# Editing a nanobody against a bacterial SH3 protein

The target was the ligand-binding protein SH3 from an Acidobacteriota bacterium, possibly a single domain of the full protein.

Target sequence: MQTPHRKVRIKLEHRIEYPDPIRVEAGERVNVGREDADSPGWKWCKAADGREGWVPVELLSGEGAEATVLQDYSARELEVRPGEEVIVEEARHDWLLVRNGEGKRGWIPAWNTEPL

Starting nanobody: QVQLVETGGGLVQAGGSLRLSCAASGRTISDYNIAWFRQAPGTEREFVALIHWLGGTNYADSVKGRFVISRDNDKNMAYLQMNSLKSEDTAIYYCGAVSGAFGYSLRYPEYYKYWGQGTQVTVSS

Structure prediction before any mutation:
Amino acid sequence: MQTPHRKVRIKLEHRIEYPDPIRVEAGERVNVGREDADSPGWKWCKAADGREGWVPVELLSGEGAEATVLQDYSARELEVRPGEEVIVEEARHDWLLVRNGEGKRGWIPAWNTEPL
Amino acid sequence: QVQLVETGGGLVQAGGSLRLSCAASGRTISDYNIAWFRQAPGTEREFVALIHWLGGTNYADSVKGRFVISRDNDKNMAYLQMNSLKSEDTAIYYCGAVSGAFGYSLRYPEYYKYWGQGTQVTVSS
């Protein structure tokens, strides 16, 4: 990232309900399913190991029922509590990939956060 | 894009049962997480029950074992079966919906994009 990593404050708790979402490396093939009904930037994918999850469409090669994943990606989310401050590493389609003070990384919704 | 309408509320004696219905239109609910919330006067909207678009369910501790959420995607309906009702269950009950990509912290009303108008449940002792 060319700019300093920005920090945000958590205003709404985020808890993980699905502990083993899709995780893939660049070059892996995945089965590509439906787009999210309200968010066309996410597609439901299944990896060869059977894990499933939402993948940003820009990480998938071309269009169709199968795709090659263009970069390492994990759908892992991060549990966060109000008042925590986290460092934003990526933003995709209203979600932020963040890192907490323990060095753990995961996705949280952008609207769970507020600027400092 | 999605309109929700709750029905099935009413007056019931403690220990009784009611079944609430949430009818959806505009889009099929098969892609949506559906939840019930309730609000008594002077309180915040409280989570009751959730059914995930993939079929998993989650319940508030106060209703676990008494309430059952379900869905019928073919009829575009979700339901809340409420058994062993208590006076504390008196509230306006709302159904809410949010699509699958937003579906991991669904106990908070801020996650829900679409809401019904609510249906009153009154439990008399």
């Amino acid at each position: 990232m060319q700019t300093p990593h920005r920090k945000v404050r958590i205003k709404l708790e985020h808890r993980i309900e699905y502990p083993d979402p899709i995780r893939v490396e660049a070059g892996e093939r995945v089965n590509v399913g439906r787009e999210d009904a309200d968010s066309p930037g996410w597609k439901w994918c299944k990896a060869a190991d059977g894990r499933e999850g939402w993948v940003p469409v820009e990480l998938l090669s071309g269009e169709g029922a199968e795709a090659t994943v263009l970069q390492d990606y994990s759908a892992r989310e991060l549990e966060v509590r109000p008042g925590e401050e986290v460092i934003v590493e990526e933003a995709r389609h209203d979600w932020l990939l963040v890192r907490n003070g323990e060095g753990k990384r995961g996705w949280i919704p952008a609207w769970n956060t507020e600027p400092l | 894009q999605v309109q929700l309408v709750e029905t099935g509320g009413g007056l019931v004696q403690a220990g009784g049962s009611l079944r609430l219905s949430c009818a959806a239109s505009g889009r099929t609910i098969s892609d949506y997480n559906i939840a019930w919330f309730r609000q008594a006067p002077g309180t915040e909207r409280e989570f009751v029950a959730l059914i995930h678009w993939l079929g998993g369910t989650n319940y508030a501790d106060s209703v676990k074992g008494r309430f059952v959420i379900s869905r019928d995607n073919d009829k575009n309906m979700a339901y809340l079966q409420m058994n062993s009702l208590k006076s504390e269950d008196t509230a306006i009950y709302y159904c809410g919906a949010v699509s699958g990509a937003f579906g991991y912290s669904l106990r908070y009303p801020e996650y829900y994009k679409y809401w019904g108008q609510g249906t009153q449940v009154t439990v008399s002792s």

The target's site combined loop residues L12 to Y18 and D36 to S39 with strand residues R34, W44, W54, W95 and P109, and helical W111 and N112. It thus offered both charged and aromatic surfaces. Residues are numbered sequentially along each chain, without an antibody numbering scheme.

All structures and binding effects described here were predicted by computation, not measured. A script chose the edits, always in the nanobody, and each mutant was compared with the best design so far, termed the parent.

## 1. D31T and H52F

On this prediction, D31T with H52F would make binding much weaker. In the parent, D31 in CDR1 formed a salt bridge with target R34, and H52 in CDR2 hydrogen-bonded to and lay against target Y18. The mutant had no reliable pose. Threonine lacks the charge and phenylalanine the hydrogen-bonding groups, so either loss could have mattered. The starting design was retained.

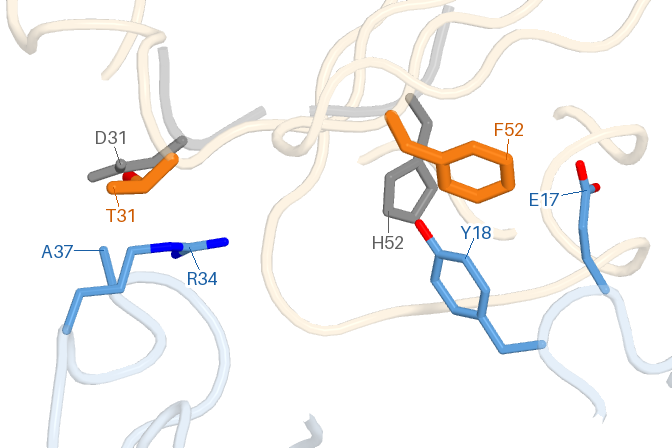
D31T and H52F near target E17, Y18, R34 and A37, with old side chains gray, new ones orange and target residues blue. The close-ups each come from a single predicted structure, whose polar contacts are dashed; the text goes by what most predictions agree on, which may be fewer bonds.

## 2. V98R

When V98R was introduced, the modelled complex was tighter. Valine at this CDR3 position had made no lasting contact, whereas arginine hydrogen-bonded to target S39. Target D38 gained a backbone hydrogen bond from binder S99 and a salt bridge with binder K113, although CDR1 lost contacts with target A37 and D38. The benefit may therefore have been indirect. This mutant became the parent.

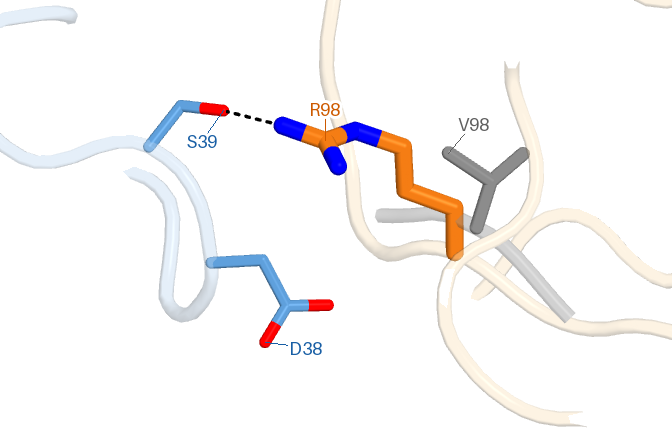
V98R with target D38 and S39.

## 3. N33S, H52R and A101D

Together, N33S, H52R and A101D improved predicted binding. Position 33 in CDR1 made no stable contact before or after. Binder residue 52 exchanged packing against target Y18 for a salt bridge with target E17, while residue 101 in CDR3 lost a backbone hydrogen bond to target W54 and only grazed it. CDR1 regained contact with target A37. The new charge pair was a plausible contributor, but no edit was isolated. All three were carried forward.

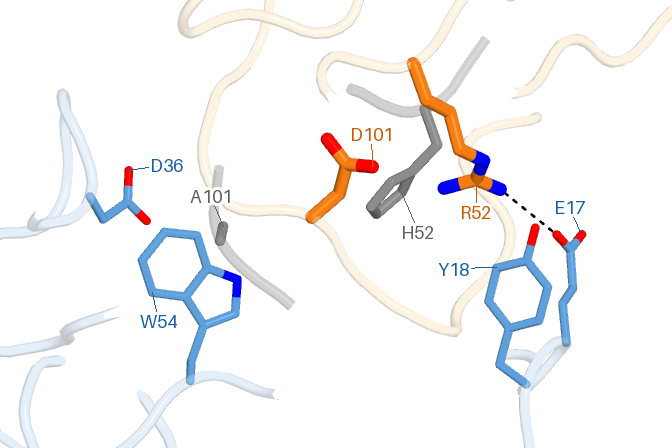
H52R and A101D with target E17, Y18, D36 and W54.

## 4. K113Q

For the K113Q mutant, binding was expected to be weaker than the parent's. The CDR3 lysine had rested against target D38, which glutamine scarcely reached. Binder Y104 and Y111 also lost packing against target E77 and H14, respectively. A positive charge probably suited this acidic neighbour better than a neutral amide, and lysine was kept.

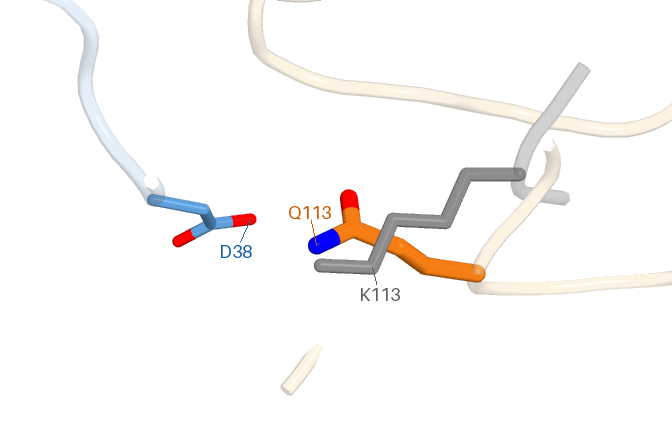
K113Q with target D38.

## 5. S99R

S99R was predicted to weaken binding greatly. The CDR3 serine had hydrogen-bonded to target D36 and to both the side chain and backbone of target D38. With arginine, no dependable pose emerged. Despite its complementary charge, arginine was probably too long for a place where a small hydroxyl fitted closely. The edit was discarded.

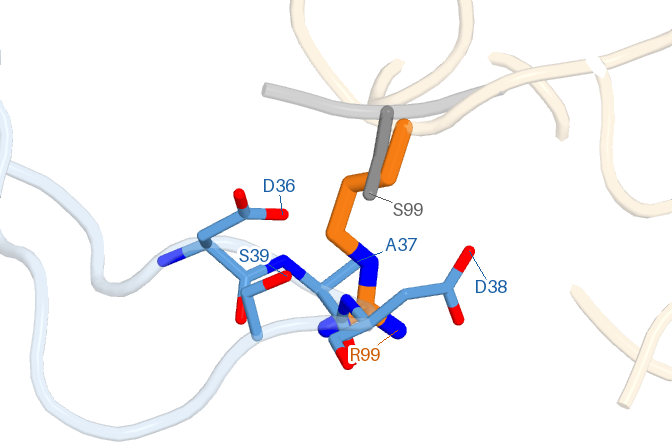
S99R laid onto the parent's pose, with target D36, A37, D38 and S39.

## 6. R98M

With R98M, the computed complex was tighter. The arginine by now only brushed target W111, and methionine made no persistent contact in this comparison, so the contacts did not explain the gain. Evidently the prediction did not depend on a positive charge here. Methionine was carried forward.

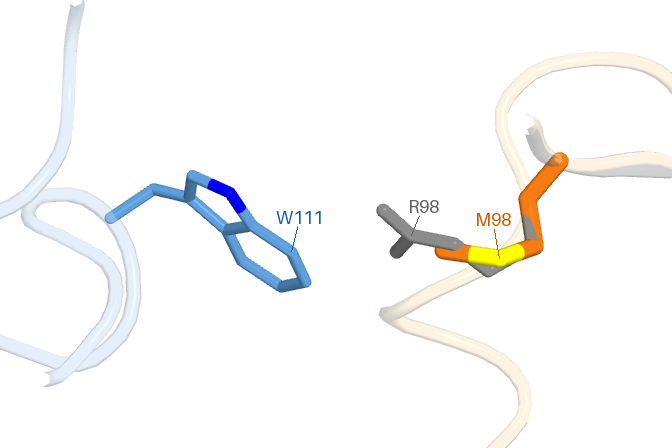
R98M with target W111.

## 7. R27K and Y111F

The net prediction for R27K with Y111F was improved binding. In CDR1, R27 had formed a salt bridge with target D38 and a hydrogen bond to the backbone of target A37; lysine merely skimmed A37. In CDR3, Y111 had hydrogen-bonded to target E13, H14 and N112 and packed against target L12 and W111. Phenylalanine instead lay against target P109 and W111.

The pose shifted, bringing binder D101 into a hydrogen bond with target Y18 and binder R52 against target E17, while some other contacts lapsed. Losing the hydroxyl may have let the ring settle on a nonpolar patch, although the two edits were not separated. Both entered the parent.

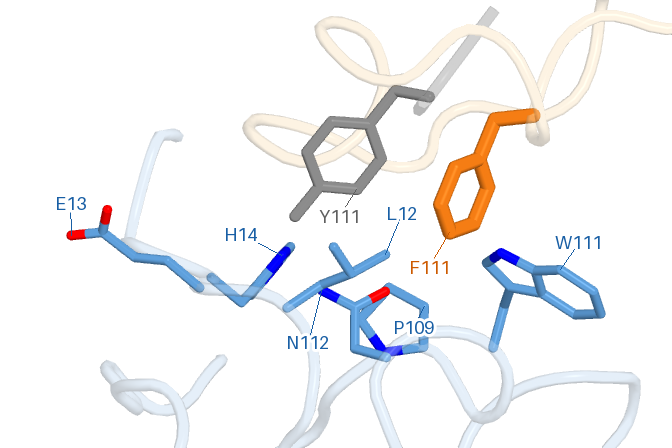
Y111F with target L12, E13, H14, P109, W111 and N112.

## 8. Y108H and Y114H

For the mutant carrying Y108H and Y114H, both in CDR3, expected binding was far weaker than the parent's. Residue 108 still touched target L12 but lost its hydrogen bond to the backbone of target E13. Residue 114 kept its hydrogen bond to target D38 but lost its packing there, and binder K113 lost its salt bridge to the same aspartate. Histidine may have been too short to replace tyrosine at one or both positions. Neither edit was kept.

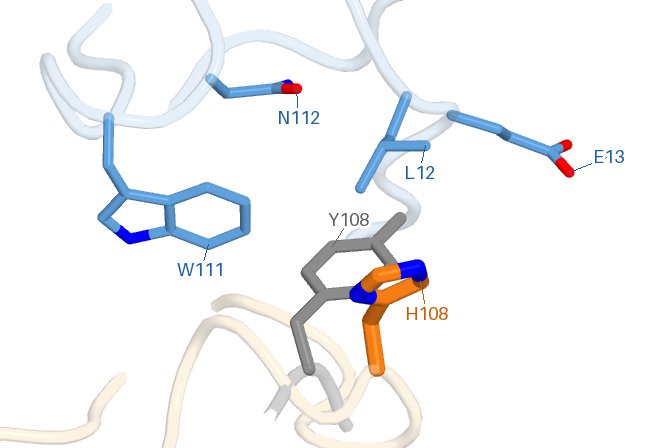
Y108H with target L12, E13, W111 and N112.

## 9. D31R

On this prediction, D31R would make binding much weaker. Binder D31 had engaged target R34 through packing, a backbone hydrogen bond and a salt bridge. The mutant could not be placed with confidence, plausibly because the edit set two positive charges face to face. Aspartate was retained.

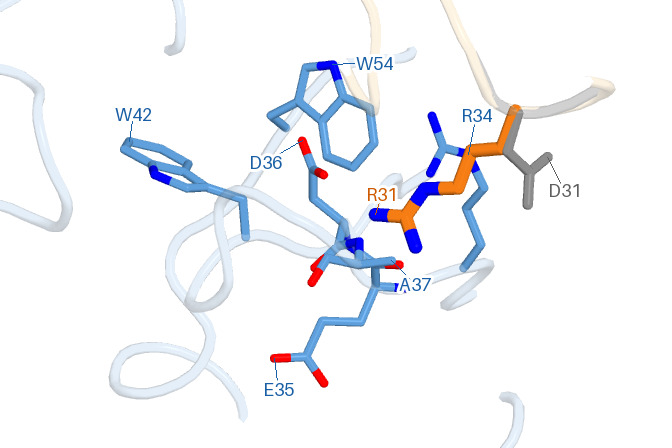
D31R laid onto the parent's pose, with target R34, E35, D36, A37, W42 and W54.

## 10. W53Y, N58M and F102W

When W53Y, N58M and F102W were introduced, the modelled complex was far weaker. In CDR2, W53 had packed against target R34, W44 and W54, whereas tyrosine held no stable contact; residue 58 stayed at the margin of target E17. In CDR3, F102 had lain against target D94, W95 and P109. Tryptophan kept W95 but otherwise moved to target D36, S39, W42 and W54. Its new contacts may not have offset the lost packing, though the cost could not be assigned to one edit. The parent stood.

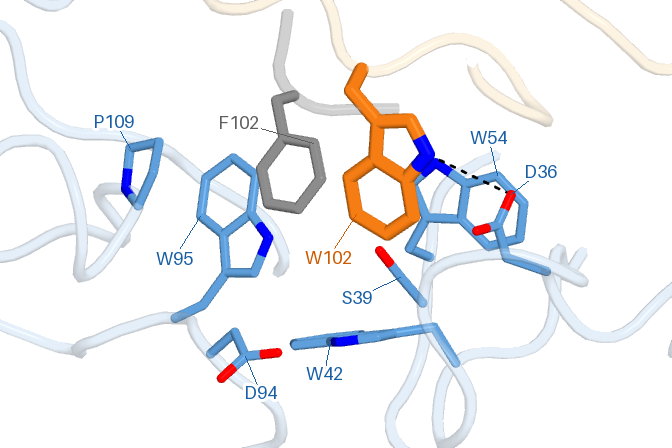
F102W with target D36, S39, W42, W54, D94, W95 and P109.

## 11. D101F

The computed result for D101F was much poorer binding. Binder D101 had hydrogen-bonded to and packed against target Y18 and W54, and the mutant yielded no trustworthy pose. Although these neighbours were aromatic, the parent's pose seemed to need a compact partner for their polar groups, which phenylalanine could not supply. The edit was rejected.

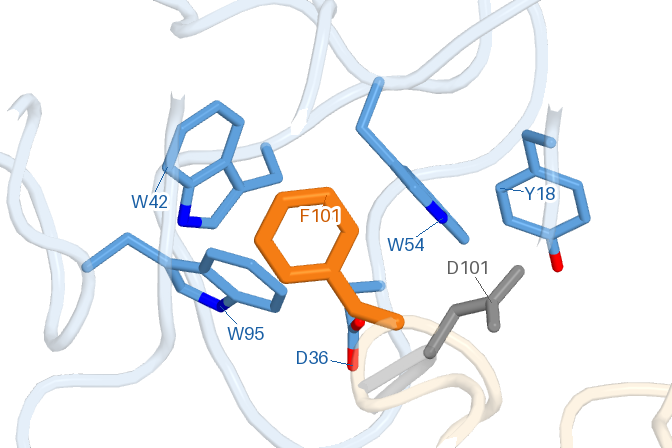
D101F with target Y18, D36, W42, W54 and W95.

## 12. Y104N

Binding of the Y104N mutant was expected to fall far below the parent's. The CDR3 tyrosine had hydrogen-bonded to target E13 and stretched across target E13, H14, R15 and E17. No convincing pose was found with asparagine, which can hydrogen-bond but probably lacked the reach and surface to cover this loop. Tyrosine remained.

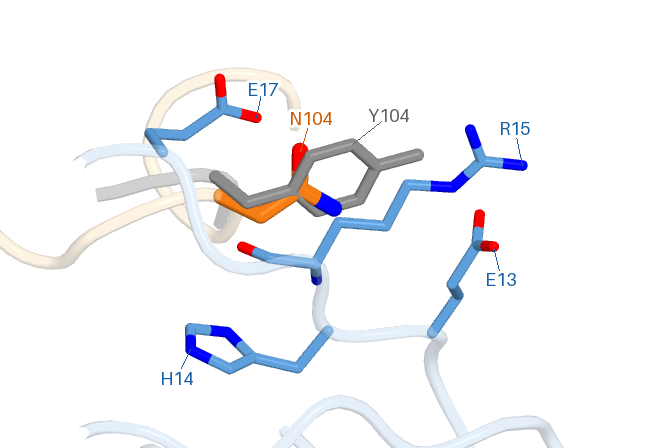
Y104N with target E13, H14, R15 and E17.

## 13. D101A and F111Y

Restoring two starting residues, through D101A and F111Y, was predicted to make binding much weaker. Alanine contacted target D36 in place of target Y18 and W54. Tyrosine recovered hydrogen bonds to target H14 and N112 but left target P109, as did binder F102, and the pose shifted. This suggested that one or both parental residues supported a more favorable seating than these hydrogen bonds could provide. Neither reversion was kept.

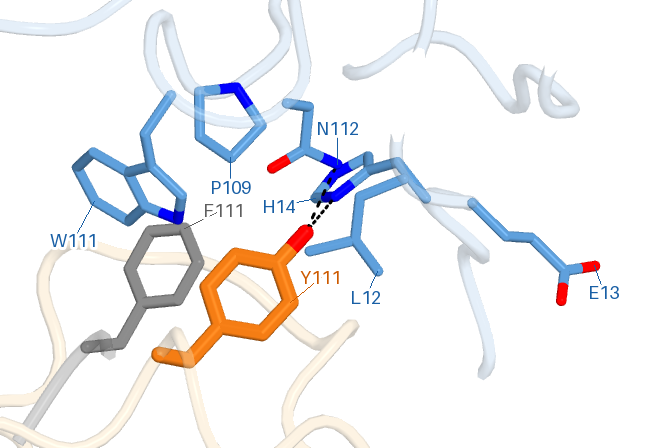
F111Y with target L12, E13, H14, P109, W111 and N112.

## 14. F111G

With F111G, the predicted complex was far weaker. The binder's phenylalanine had covered target P109 and W111, and without it the pose was uncertain. Glycine presumably left that nonpolar patch bare and may also have loosened CDR3. The parent was unchanged.

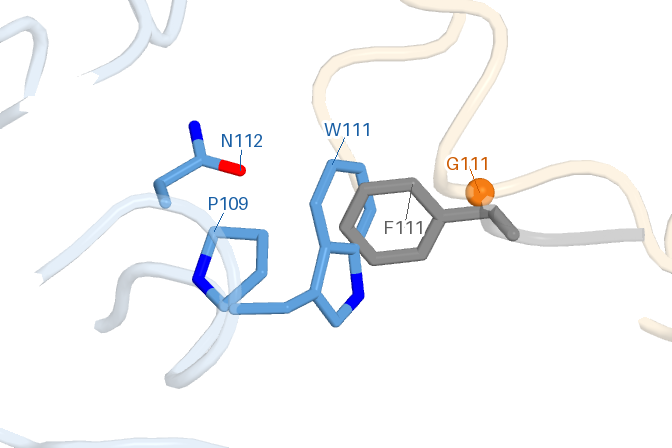
F111G with target P109, W111 and N112.

## 15. F102D, Y104W and R107V

In combination, F102D, Y104W and R107V gave much poorer computed binding. These CDR3 residues had respectively packed against target D94, W95 and P109, covered the target loop from E13 to E17, and formed a salt bridge with target E17. No reliable pose remained. An acid near target D94, a bulkier ring or the lost positive charge could each have contributed. All three edits were dropped.

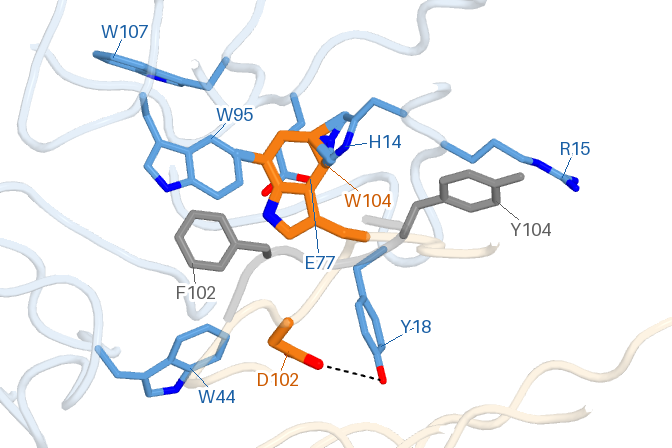
Y104W and F102D with target H14, R15, Y18, W44, E77, W95 and W107.

## 16. Y108W

For Y108W, expected binding was far weaker than the parent's. Tryptophan preserved the tyrosine's packing against target L12 and its hydrogen bond to the backbone of target E13. It added packing against E13, and binder F111 reached target N112. These contacts did not account for the decline. Tyrosine was retained.

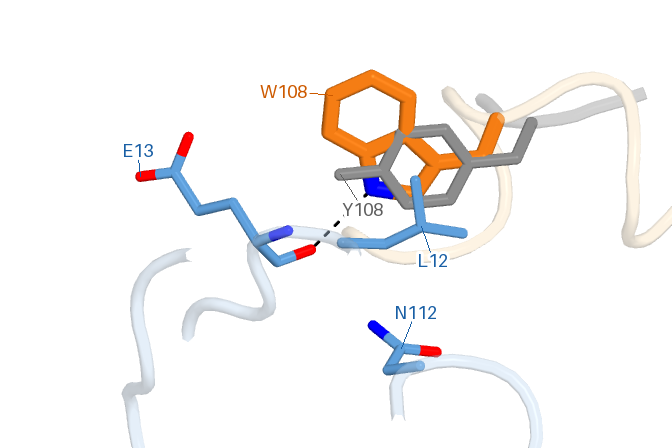
Y108W with target L12, E13 and N112.

## 17. D31T, R52F and D101R

On this prediction, D31T, R52F and D101R together would make binding much weaker. Threonine still touched target R34 but formed no salt bridge, and phenylalanine traded the salt bridge with target E17 for packing against target Y18. Arginine lost the hydrogen bonds to target Y18 and W54, instead pairing with target E77 and packing widely nearby. The pose shifted, and binder S99 lost its hydrogen bonds to target D38. The new contacts apparently failed to replace the polar network, and the edits were discarded.

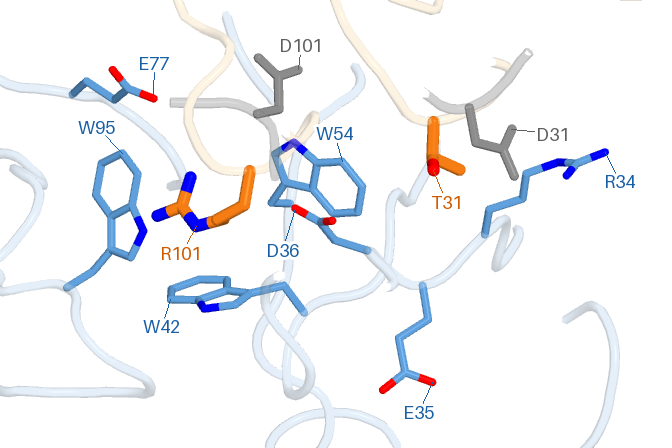
D101R and D31T with target R34, E35, D36, W42, W54, E77 and W95.

## The final design and the target's preferences

The best design was mutant 7, carrying R27K, N33S, H52R, V98M, A101D and Y111F relative to the start. Its predicted binding was far better than the starting nanobody's, and its interface was modelled with confidence.

Final sequence: QVQLVETGGGLVQAGGSLRLSCAASGKTISDYSIAWFRQAPGTEREFVALIRWLGGTNYADSVKGRFVISRDNDKNMAYLQMNSLKSEDTAIYYCGAMSGDFGYSLRYPEFYKYWGQGTQVTVSS

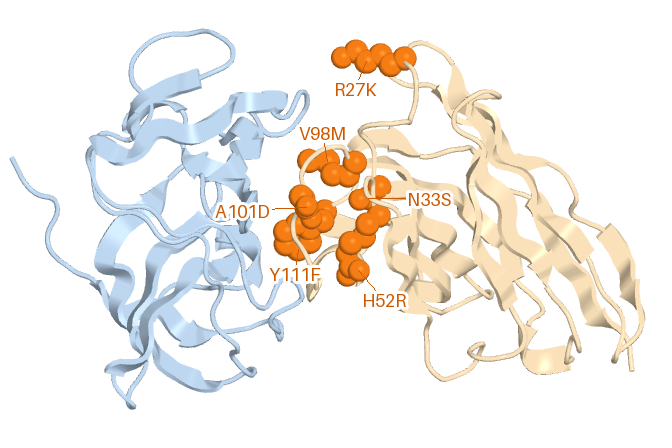
The final complex, with the target pale blue, the binder pale orange and side chains differing from the start as orange spheres.

The predictions favored matched charges: binder D31 opposite target R34, binder K113 beside target D38 and, on evidence from combined edits only, binder R52 and R107 near target E17. They favored compact hydrogen-bonding residues in CDR3, with S99 against target D36 and D38, and D101 against target Y18 and W54. Uncharged methionine was preferred at binder position 98, where it lay against target D38 in the final model.

Aromatic residues carried much of the remaining interface. Binder F111 covered target P109 and W111, while binder Y104 and Y108 lined the target loop from L12 to E17. Binder W53, F102 and Y114 packed around target W44, W95 and D38, respectively, but were never edited alone.

The predictions disfavored reversing the charge at binder position 31, neutralizing 113, adding bulk at 99, 101 or 108, and removing the ring at 104 or 111. Side chains that fitted their partners in size and chemistry mattered more than additional contacts.